Chorismate mutase poses a problem of mixed chemistry at this site. A short strand and its neighbouring helices and loops set greasy side chains and exposed backbone among acidic and basic groups, and a partner that displaces water from such a surface must compensate the polar atoms it buries.

The target sequence is: MSQIACRGIRGATTSDNNDRESIIDATKKLLESIVNENDLNVDDIAAAFFTTTKDLNAEYPAVAARRSLGWTEVALFNTHEMEVPNDISRCIRVLLLVNTNKKQSEINNIYLKDAINLRNRGSDIN

The starting design, a helical minibinder of 73 residues, is: SLSWKEIMQQKLDANPEMLGILEGYRGFLQKYRGDPDYAAKVKAEAKVVRKKLEAAGANANDAYNMVDYYESQ

Predicted complex (target, then binder):
């Protein structure tokens, strides 16, 4: 029995530099990995919400979605992330809202580069 | 603290099968450097390499990071 439901998919990565090329490249790779690992059809992606840490302001991450990946019909939103002490530098985060027959437990969240440290925030890693 | 590249290197140093897969990928990247279709060939081969890494025990996130790590060298 397949039921279509709205599911959230989280992803994060870091950009090597605060410049247009680095931000677009990091975002493109993140989105491609999310699409591949969740077997997504782009037509089923309702929205993508991007945040960056404030040290990334050279380009909108959404440009990678729209121009590099052709997501011309997906609702795209960009903002800065909350400033929490000791957060990861040069971090790009995304939340996708997708229509899918997958259960939330079947969703694969993707953390690349130094964003893998987000999975370790609950440990004693200084 | 360790960078993501250092973390990937530690995981590879601990797993000879995965290291062997990625050393093969390094050879592929060197072989096709300068090829007019390099980007397309690398994209296709990266998918094969990630599947091999997963079969050797890597989770999907690590497979993407290990491939990106070798591509960045």
């Amino acid at each position: 029995m397949s039921q279509i439901a709205c599911r959230g998919i989280r992803g994060a990565t870091t950009s090597d530099n605060n410049d247009r090329e680095s931000i677009i490249d990091a975002t493109k790779k993140l989105l491609e990995s999310i699409v591949n690992e969740n077997d997504l059809n782009v037509d089923d992606i309702a929205a993508a919400f991007f945040t960056t840490t404030k040290d990334l302001n050279a380009e909108y991450p959404a440009v990678a979605a729209r121009r590099s990946l052709g997501w011309t019909e997906v609702a795209l939103f960009n903002t800065h992330e909350m400033e929490v002490p000791n957060d990861i530098s040069r971090c790009i985060r995304v939340l996708l809202l997708v229509n899918t027959n997958k259960k939330q437990s079947e969703i694969n969240n993707i953390y690349l580069k130094d964003a893998i440290n987000l999975r370790n925030r609950g440990s004693d890693i200084n | 603290s360790l960078s993501w590249k250092e973390i990937m290197q530690q995981k590879l140093d601990a797993n000879p099968e995965m290291l062997g897969i990625l050393e093969g990928y390094r050879g592929f990247l060197q072989k096709y450097r300068g090829d007019p279709d390099y980007a397309a060939k690398v994209k296709a081969e990266a998918k094969v390499v990630r599947k091999k890494l997963e079969a050797a025990g890597a989770n999907a996130n690590d497979a993407y990071n290990m491939v990106d790590y070798y591509e960045s060298q």

All structures and binding effects here come from a structure prediction model, so they are plausible estimates and not measurements.

At the outset, the binder's Trp4, in helix 1, rests against target Lys113 and Asp114. From helix 4, Asn61 and Asn65 hydrogen-bond to the target backbone, Ala60 and Tyr64 meet target Glu37, and Asp68 pairs with target Lys29. Each variant is made from, and compared with, the best design so far, called the parent.

Arginine 50 to phenylalanine with alanine 60 to arginine, against the parent: predicted weaker. Position 50, in helix 3, has no lasting contact with the target in either form. Arg60 adds a salt bridge to target Glu37, but the binder's adjacent Asn61 stops packing against target Ile110. The ion pair may not repay that disturbance, though either swap could be responsible.

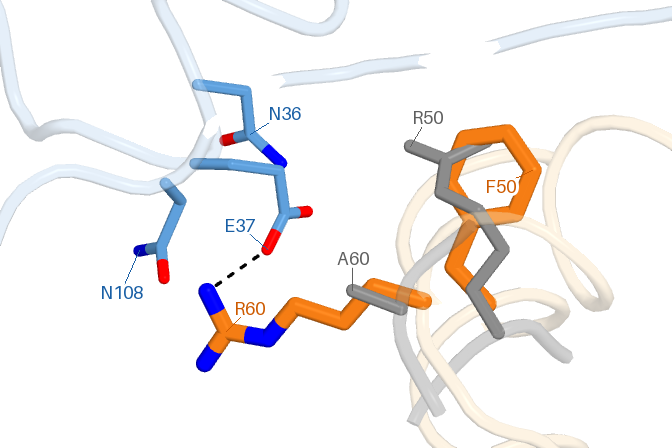
Alanine 60 to arginine and arginine 50 to phenylalanine, with old side chains gray, new ones orange, and target Asn36, Glu37 and Asn108 blue. The close-ups each come from a single predicted structure, whose polar contacts are dashed; the text follows the consensus of the predictions, so the two can differ.

The tyrosine 64 to leucine variant seems, in the model, to bind more strongly than the parent. Tyrosine lies against target Ser33, Glu37 and Leu112 and hydrogen-bonds to Asn36 and Glu37. Leucine gives up those bonds and settles on target Ile110 and Leu112, while the binder's Asn59 gains a hydrogen bond to target Arg119. An aliphatic side chain probably fits this greasy strand better. The variant becomes the parent.

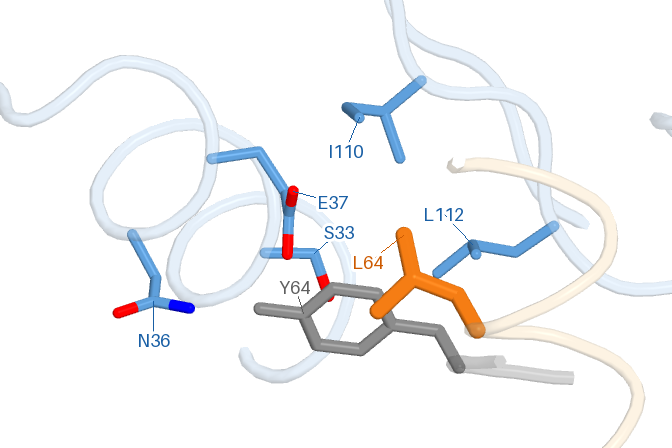
Tyrosine 64 to leucine, with target Ser33, Glu37, Ile110 and Leu112.

Versus the parent, tryptophan 4 to glutamate is predicted to bind far worse. Tryptophan covers target Lys113 and Asp114 and makes a backbone hydrogen bond to the latter. With glutamate, the model cannot place the binder reliably. Losing a broad ring and bringing an acid toward Asp114 are both plausible causes.

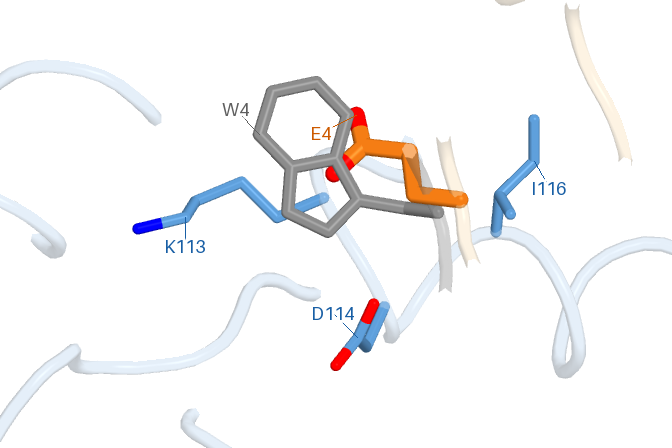
Tryptophan 4 to glutamate, with target Lys113, Asp114 and Ile116.

Tryptophan 4 to tyrosine with aspartate 68 to leucine, against the parent: computed to be far weaker. Tyrosine keeps the contacts with target Lys113 and Asp114, and position 68 has no steady partner in either this parent or the variant. Elsewhere, the binder's Asn59 leaves target Arg119 and its Leu64 leaves Ile110, although its Arg50 pairs with Glu37. The smaller ring may seat the binder less well, but the swaps are not tested separately.

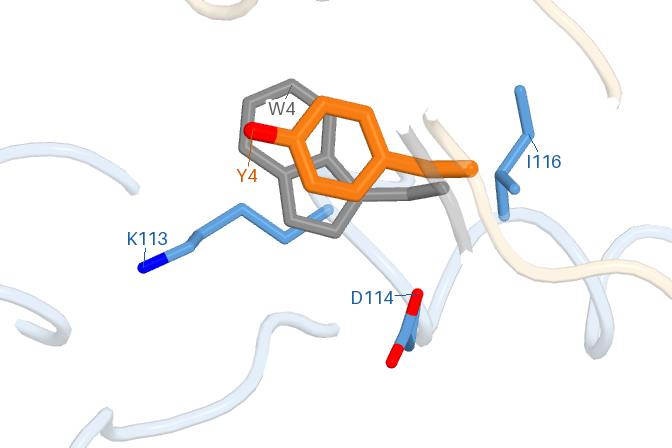
Tryptophan 4 to tyrosine, with target Lys113, Asp114 and Ile116.

It seems from the prediction that asparagine 59 to methionine with aspartate 62 to leucine binds much less strongly than the parent. Asn59, in the loop before helix 4, hydrogen-bonds to target Arg119, and Asp62, within that helix, forms a salt bridge to it. Their replacements lean on target Asn126 and Ile116, respectively. Nonpolar contact is probably a poor exchange for the arginine's polar partners.

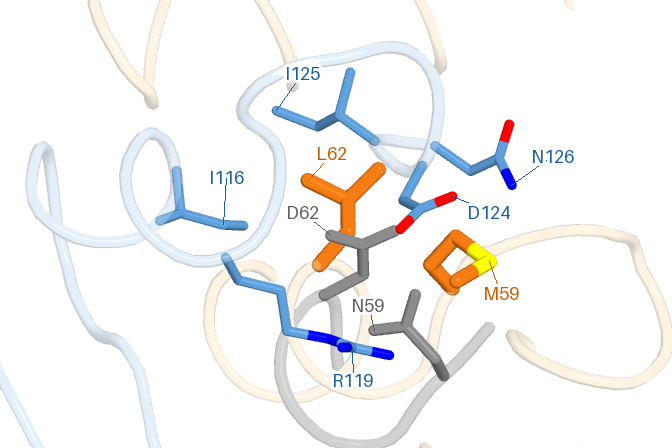
Asparagine 59 to methionine and aspartate 62 to leucine, with target Ile116, Arg119 and Asn126.

Compared with the parent, tryptophan 4 to lysine is expected to bind far worse. A positive charge might appear to suit target Asp114, yet no dependable binding arrangement emerges. A thin, flexible chain presumably cannot replace the flat indole lying over target Lys113 and Asp114.

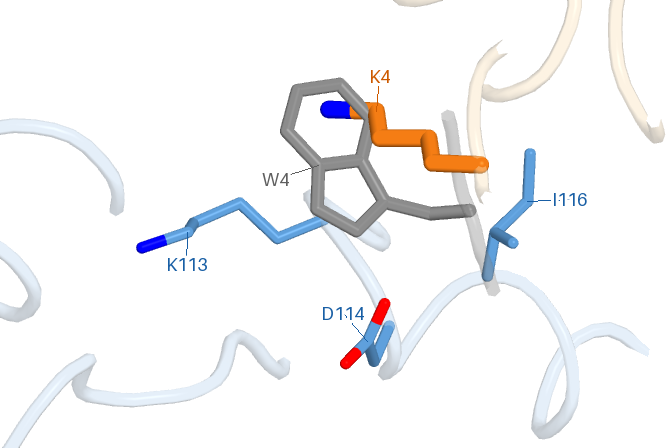
Tryptophan 4 to lysine, with target Lys113, Asp114 and Ile116.

Asparagine 61 to tryptophan, against the parent: far weaker in the model. The asparagine hydrogen-bonds to the backbone of target Asn109 and Tyr111 while fitting against Ile110 and Tyr111. Tryptophan leaves the binder's placement uncertain. A small amide can both donate and accept hydrogen bonds along a strand, and the bulky indole likely matches neither that pattern nor the space.

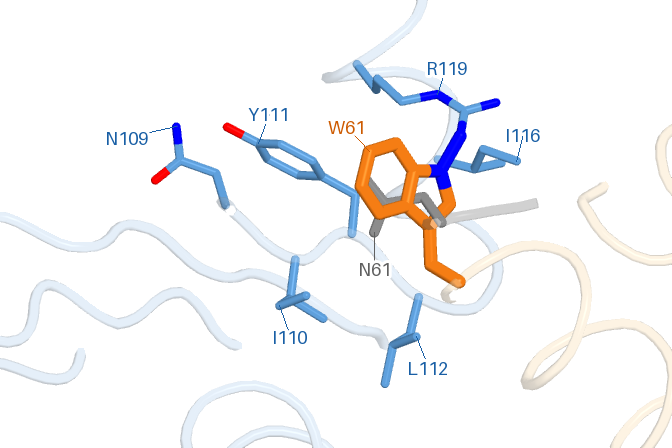
Asparagine 61 to tryptophan, with target Asn109, Ile110, Tyr111 and Leu112.

The tryptophan 4 to aspartate variant appears, by computation, to bind much less strongly than the parent. Again the model finds no trustworthy complex. Aspartate offers little surface to lay against target Lys113 and shares the charge of Asp114, so it probably has the same drawbacks as glutamate.

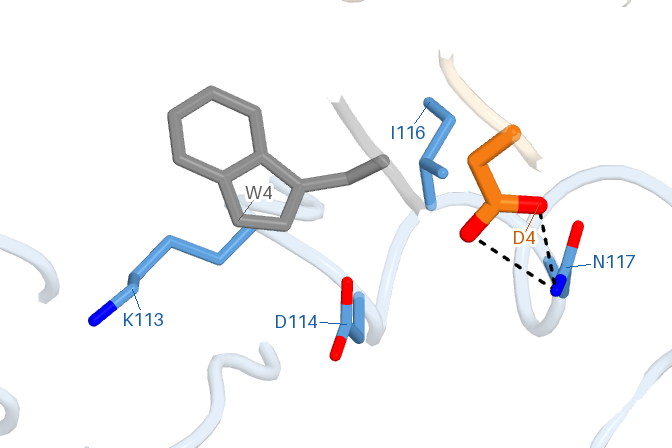
Tryptophan 4 to aspartate, with target Lys113, Asp114, Ile116 and Asn117.

Versus the parent, alanine 60 to isoleucine with aspartate 68 to leucine is predicted to bind better. Alanine only grazes target Glu37, whereas isoleucine presses on both Glu37 and Asn108. Leu68 reaches target Leu112 where aspartate has no regular contact, and the binder's Arg50 gains a salt bridge to Glu37. The swaps plausibly lengthen the nonpolar face of helix 4 on either side of Leu64, though their shares are unknown. Both are carried forward.

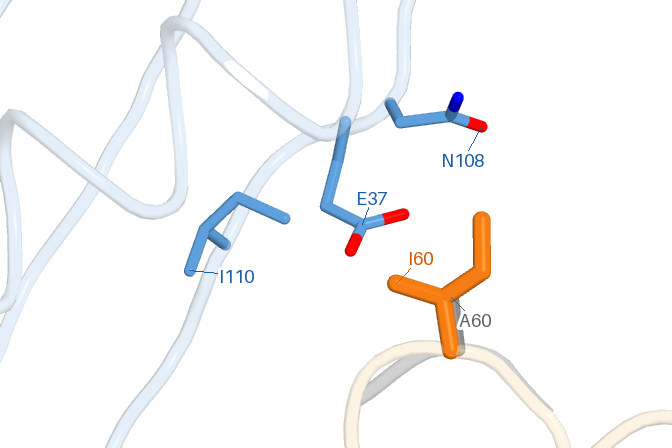
Alanine 60 to isoleucine, with target Glu37, Asn108 and Ile110.

Asparagine 65 to methionine, against the parent: predicted far weaker. Asparagine hydrogen-bonds to the backbone of target Tyr111 and Lys113 and touches Leu112. Methionine spreads over Leu112, Lys113 and Ile116 without those bonds, probably leaving backbone groups covered but unsatisfied. The binder's Ile60 also loses target Asn108, and its Asn61 loses the bond to Asn109.

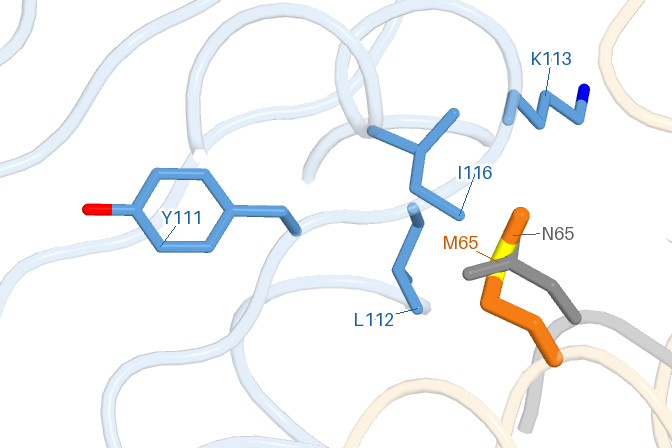
Asparagine 65 to methionine, with target Tyr111, Leu112, Lys113 and Ile116.

The isoleucine 60 to leucine variant seems, as modelled, to bind about as strongly as the parent. Both isomers sit against target Glu37 and Asn108, which suggests that the position of the branch matters little here. The parent keeps isoleucine.

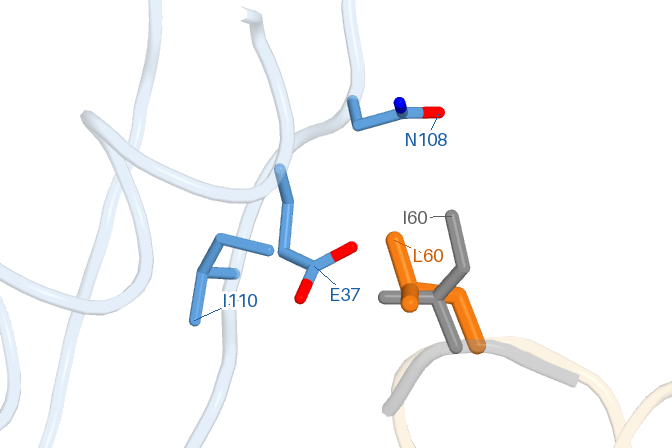
Isoleucine 60 to leucine, with target Glu37, Asn108 and Ile110.

Versus the present parent, which carries Ile60 and Leu68, tryptophan 4 to glutamate is computed to bind far worse. This time the complex can be inspected. Glutamate touches target Lys113 and hydrogen-bonds to the backbone of Asp114, but it no longer packs against that aspartate and brings a like charge close to it. The changes in helix 4 apparently cannot make up for the missing indole.

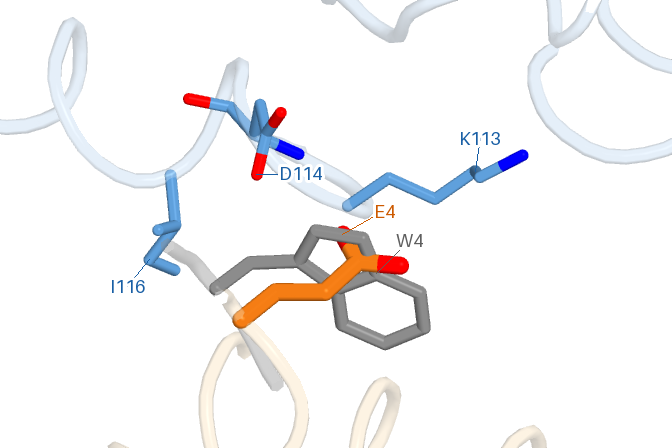
Tryptophan 4 to glutamate, beside target Lys113, Asp114 and Ile116.

Glutamate 54 to arginine with asparagine 59 to serine, against the parent: predicted stronger. Glu54, in helix 3, holds a negative charge near target Glu37, and arginine removes it while only brushing that residue. Serine gives up the hydrogen bond to target Arg119, and the binder's Arg50 loses its salt bridge to Glu37. Relief of repulsion is a reasonable inference, since no new bond explains the gain, but neither swap is isolated. Both pass into the new parent.

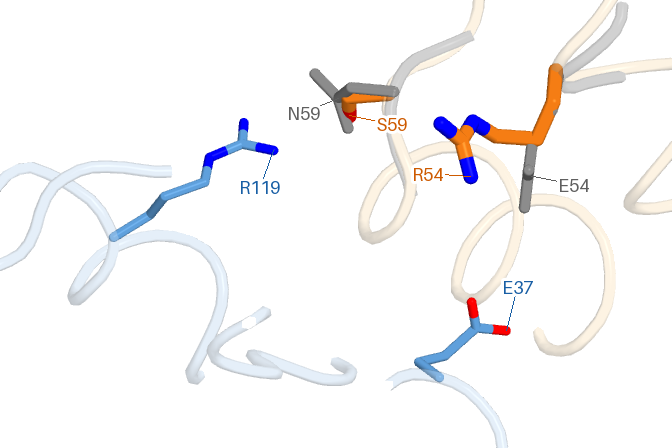
Glutamate 54 to arginine and asparagine 59 to serine, with target Glu37 and Arg119.

It seems from the model that asparagine 65 to phenylalanine with leucine 68 to tyrosine binds much less strongly than the parent. Both rings meet target Lys113 instead of Leu112, and the backbone hydrogen bonds of position 65 vanish. The binder shifts, and its Trp4 moves from target Lys113 and Asp114 to Ile116. The rings may be too large for the original seating.

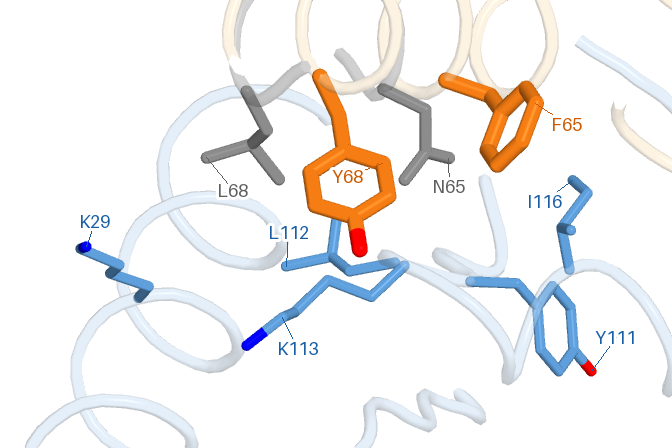
Asparagine 65 to phenylalanine and leucine 68 to tyrosine, with target Tyr111, Leu112, Lys113 and Ile116.

Relative to the parent, isoleucine 60 to alanine with leucine 64 to aspartate is expected to bind far worse. Alanine no longer reaches target Asn108. Aspartate hydrogen-bonds to target Ser33 but abandons Ile110 and Leu112 and sits near the like charge of Glu37. Lost packing and fresh repulsion probably outweigh the salt bridge that the binder's Arg54 now makes to Glu37.

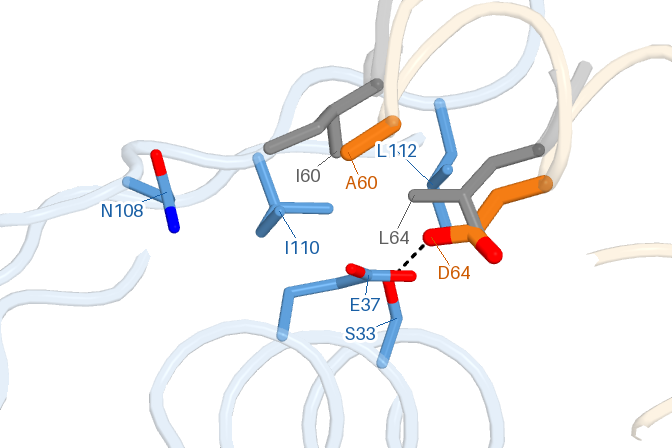
Leucine 64 to aspartate and isoleucine 60 to alanine, with target Ser33, Glu37, Asn108, Ile110 and Leu112.

Tryptophan 4 to lysine with aspartate 62 to tryptophan, against the parent: far weaker by prediction. The binder changes position, with Lys4 against target Asn117 instead of Lys113 and Asp114. Trp62 touches target Ile116 at the cost of the salt bridge to Arg119. Lysine at position 4 is already very unfavorable alone in an earlier parent, so the effect of Trp62 cannot be judged.

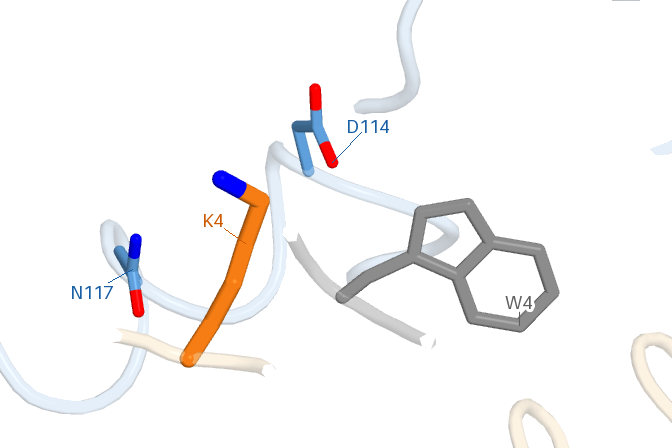
Tryptophan 4 to lysine, with the old binder laid onto the new pose, beside target Asp114 and Asn117.

The serine 59 to glutamine variant appears, in the model, to bind about as strongly as the parent. Either side chain merely skims target Arg119, so this loop position seems tolerant of neutral polar residues of different lengths. Serine stays.

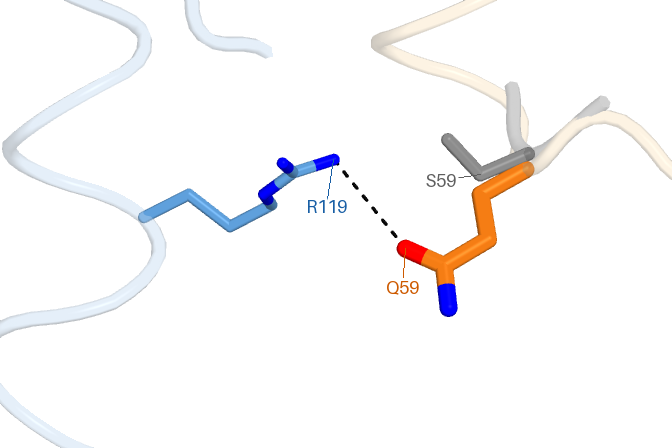
Serine 59 to glutamine, with target Arg119.

Versus the parent, isoleucine 7 to glutamate is predicted to bind about equally well. Isoleucine, in helix 1, makes only glancing contact with target Ile116 and Asn117, while glutamate forms a salt bridge to Arg119. The attraction may only just repay the cost of taking water from the charges, and the swap is not kept.

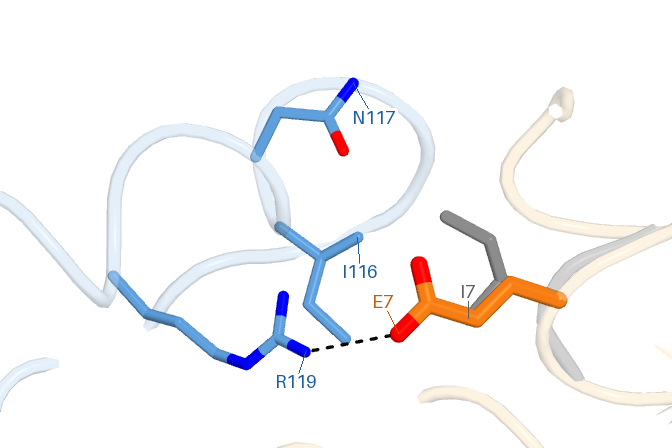
Isoleucine 7 to glutamate, with target Ile116, Asn117 and Arg119.

The best design overall differs from the start by Arg54, Ser59, Ile60, Leu64 and Leu68. It is predicted to bind far better than the start, and its interface is modelled with confidence.

Its sequence is: SLSWKEIMQQKLDANPEMLGILEGYRGFLQKYRGDPDYAAKVKAEAKVVRKKLRAAGASINDALNMVLYYESQ

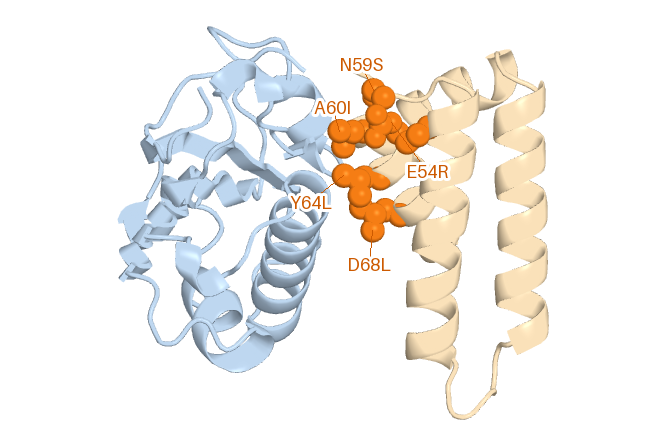
The whole final complex, with the target pale blue, the binder pale orange and the side chains that differ from the start as orange spheres.

For this target, the predictions favor a binder with tryptophan at position 4, lying over target Lys113 and Asp114, and asparagines at 61 and 65, bonded to the backbone in and around the target strand. Beside those amides they favor branched aliphatic side chains: isoleucine or leucine at 60, leucine at 64 against target Ile110 and Leu112, and leucine at 68. Support for Leu68 comes only from paired swaps, as does the case for keeping Asp62 opposite target Arg119 and removing the acid at 54. Positions 7 and 59 allow some latitude.

The predictions disfavor a charge of either sign at position 4, acids near target Glu37, and large nonpolar replacements for either asparagine. An added salt bridge does not by itself promise stronger predicted binding, and it is no reason to give up close packing or a hydrogen bond to the target backbone.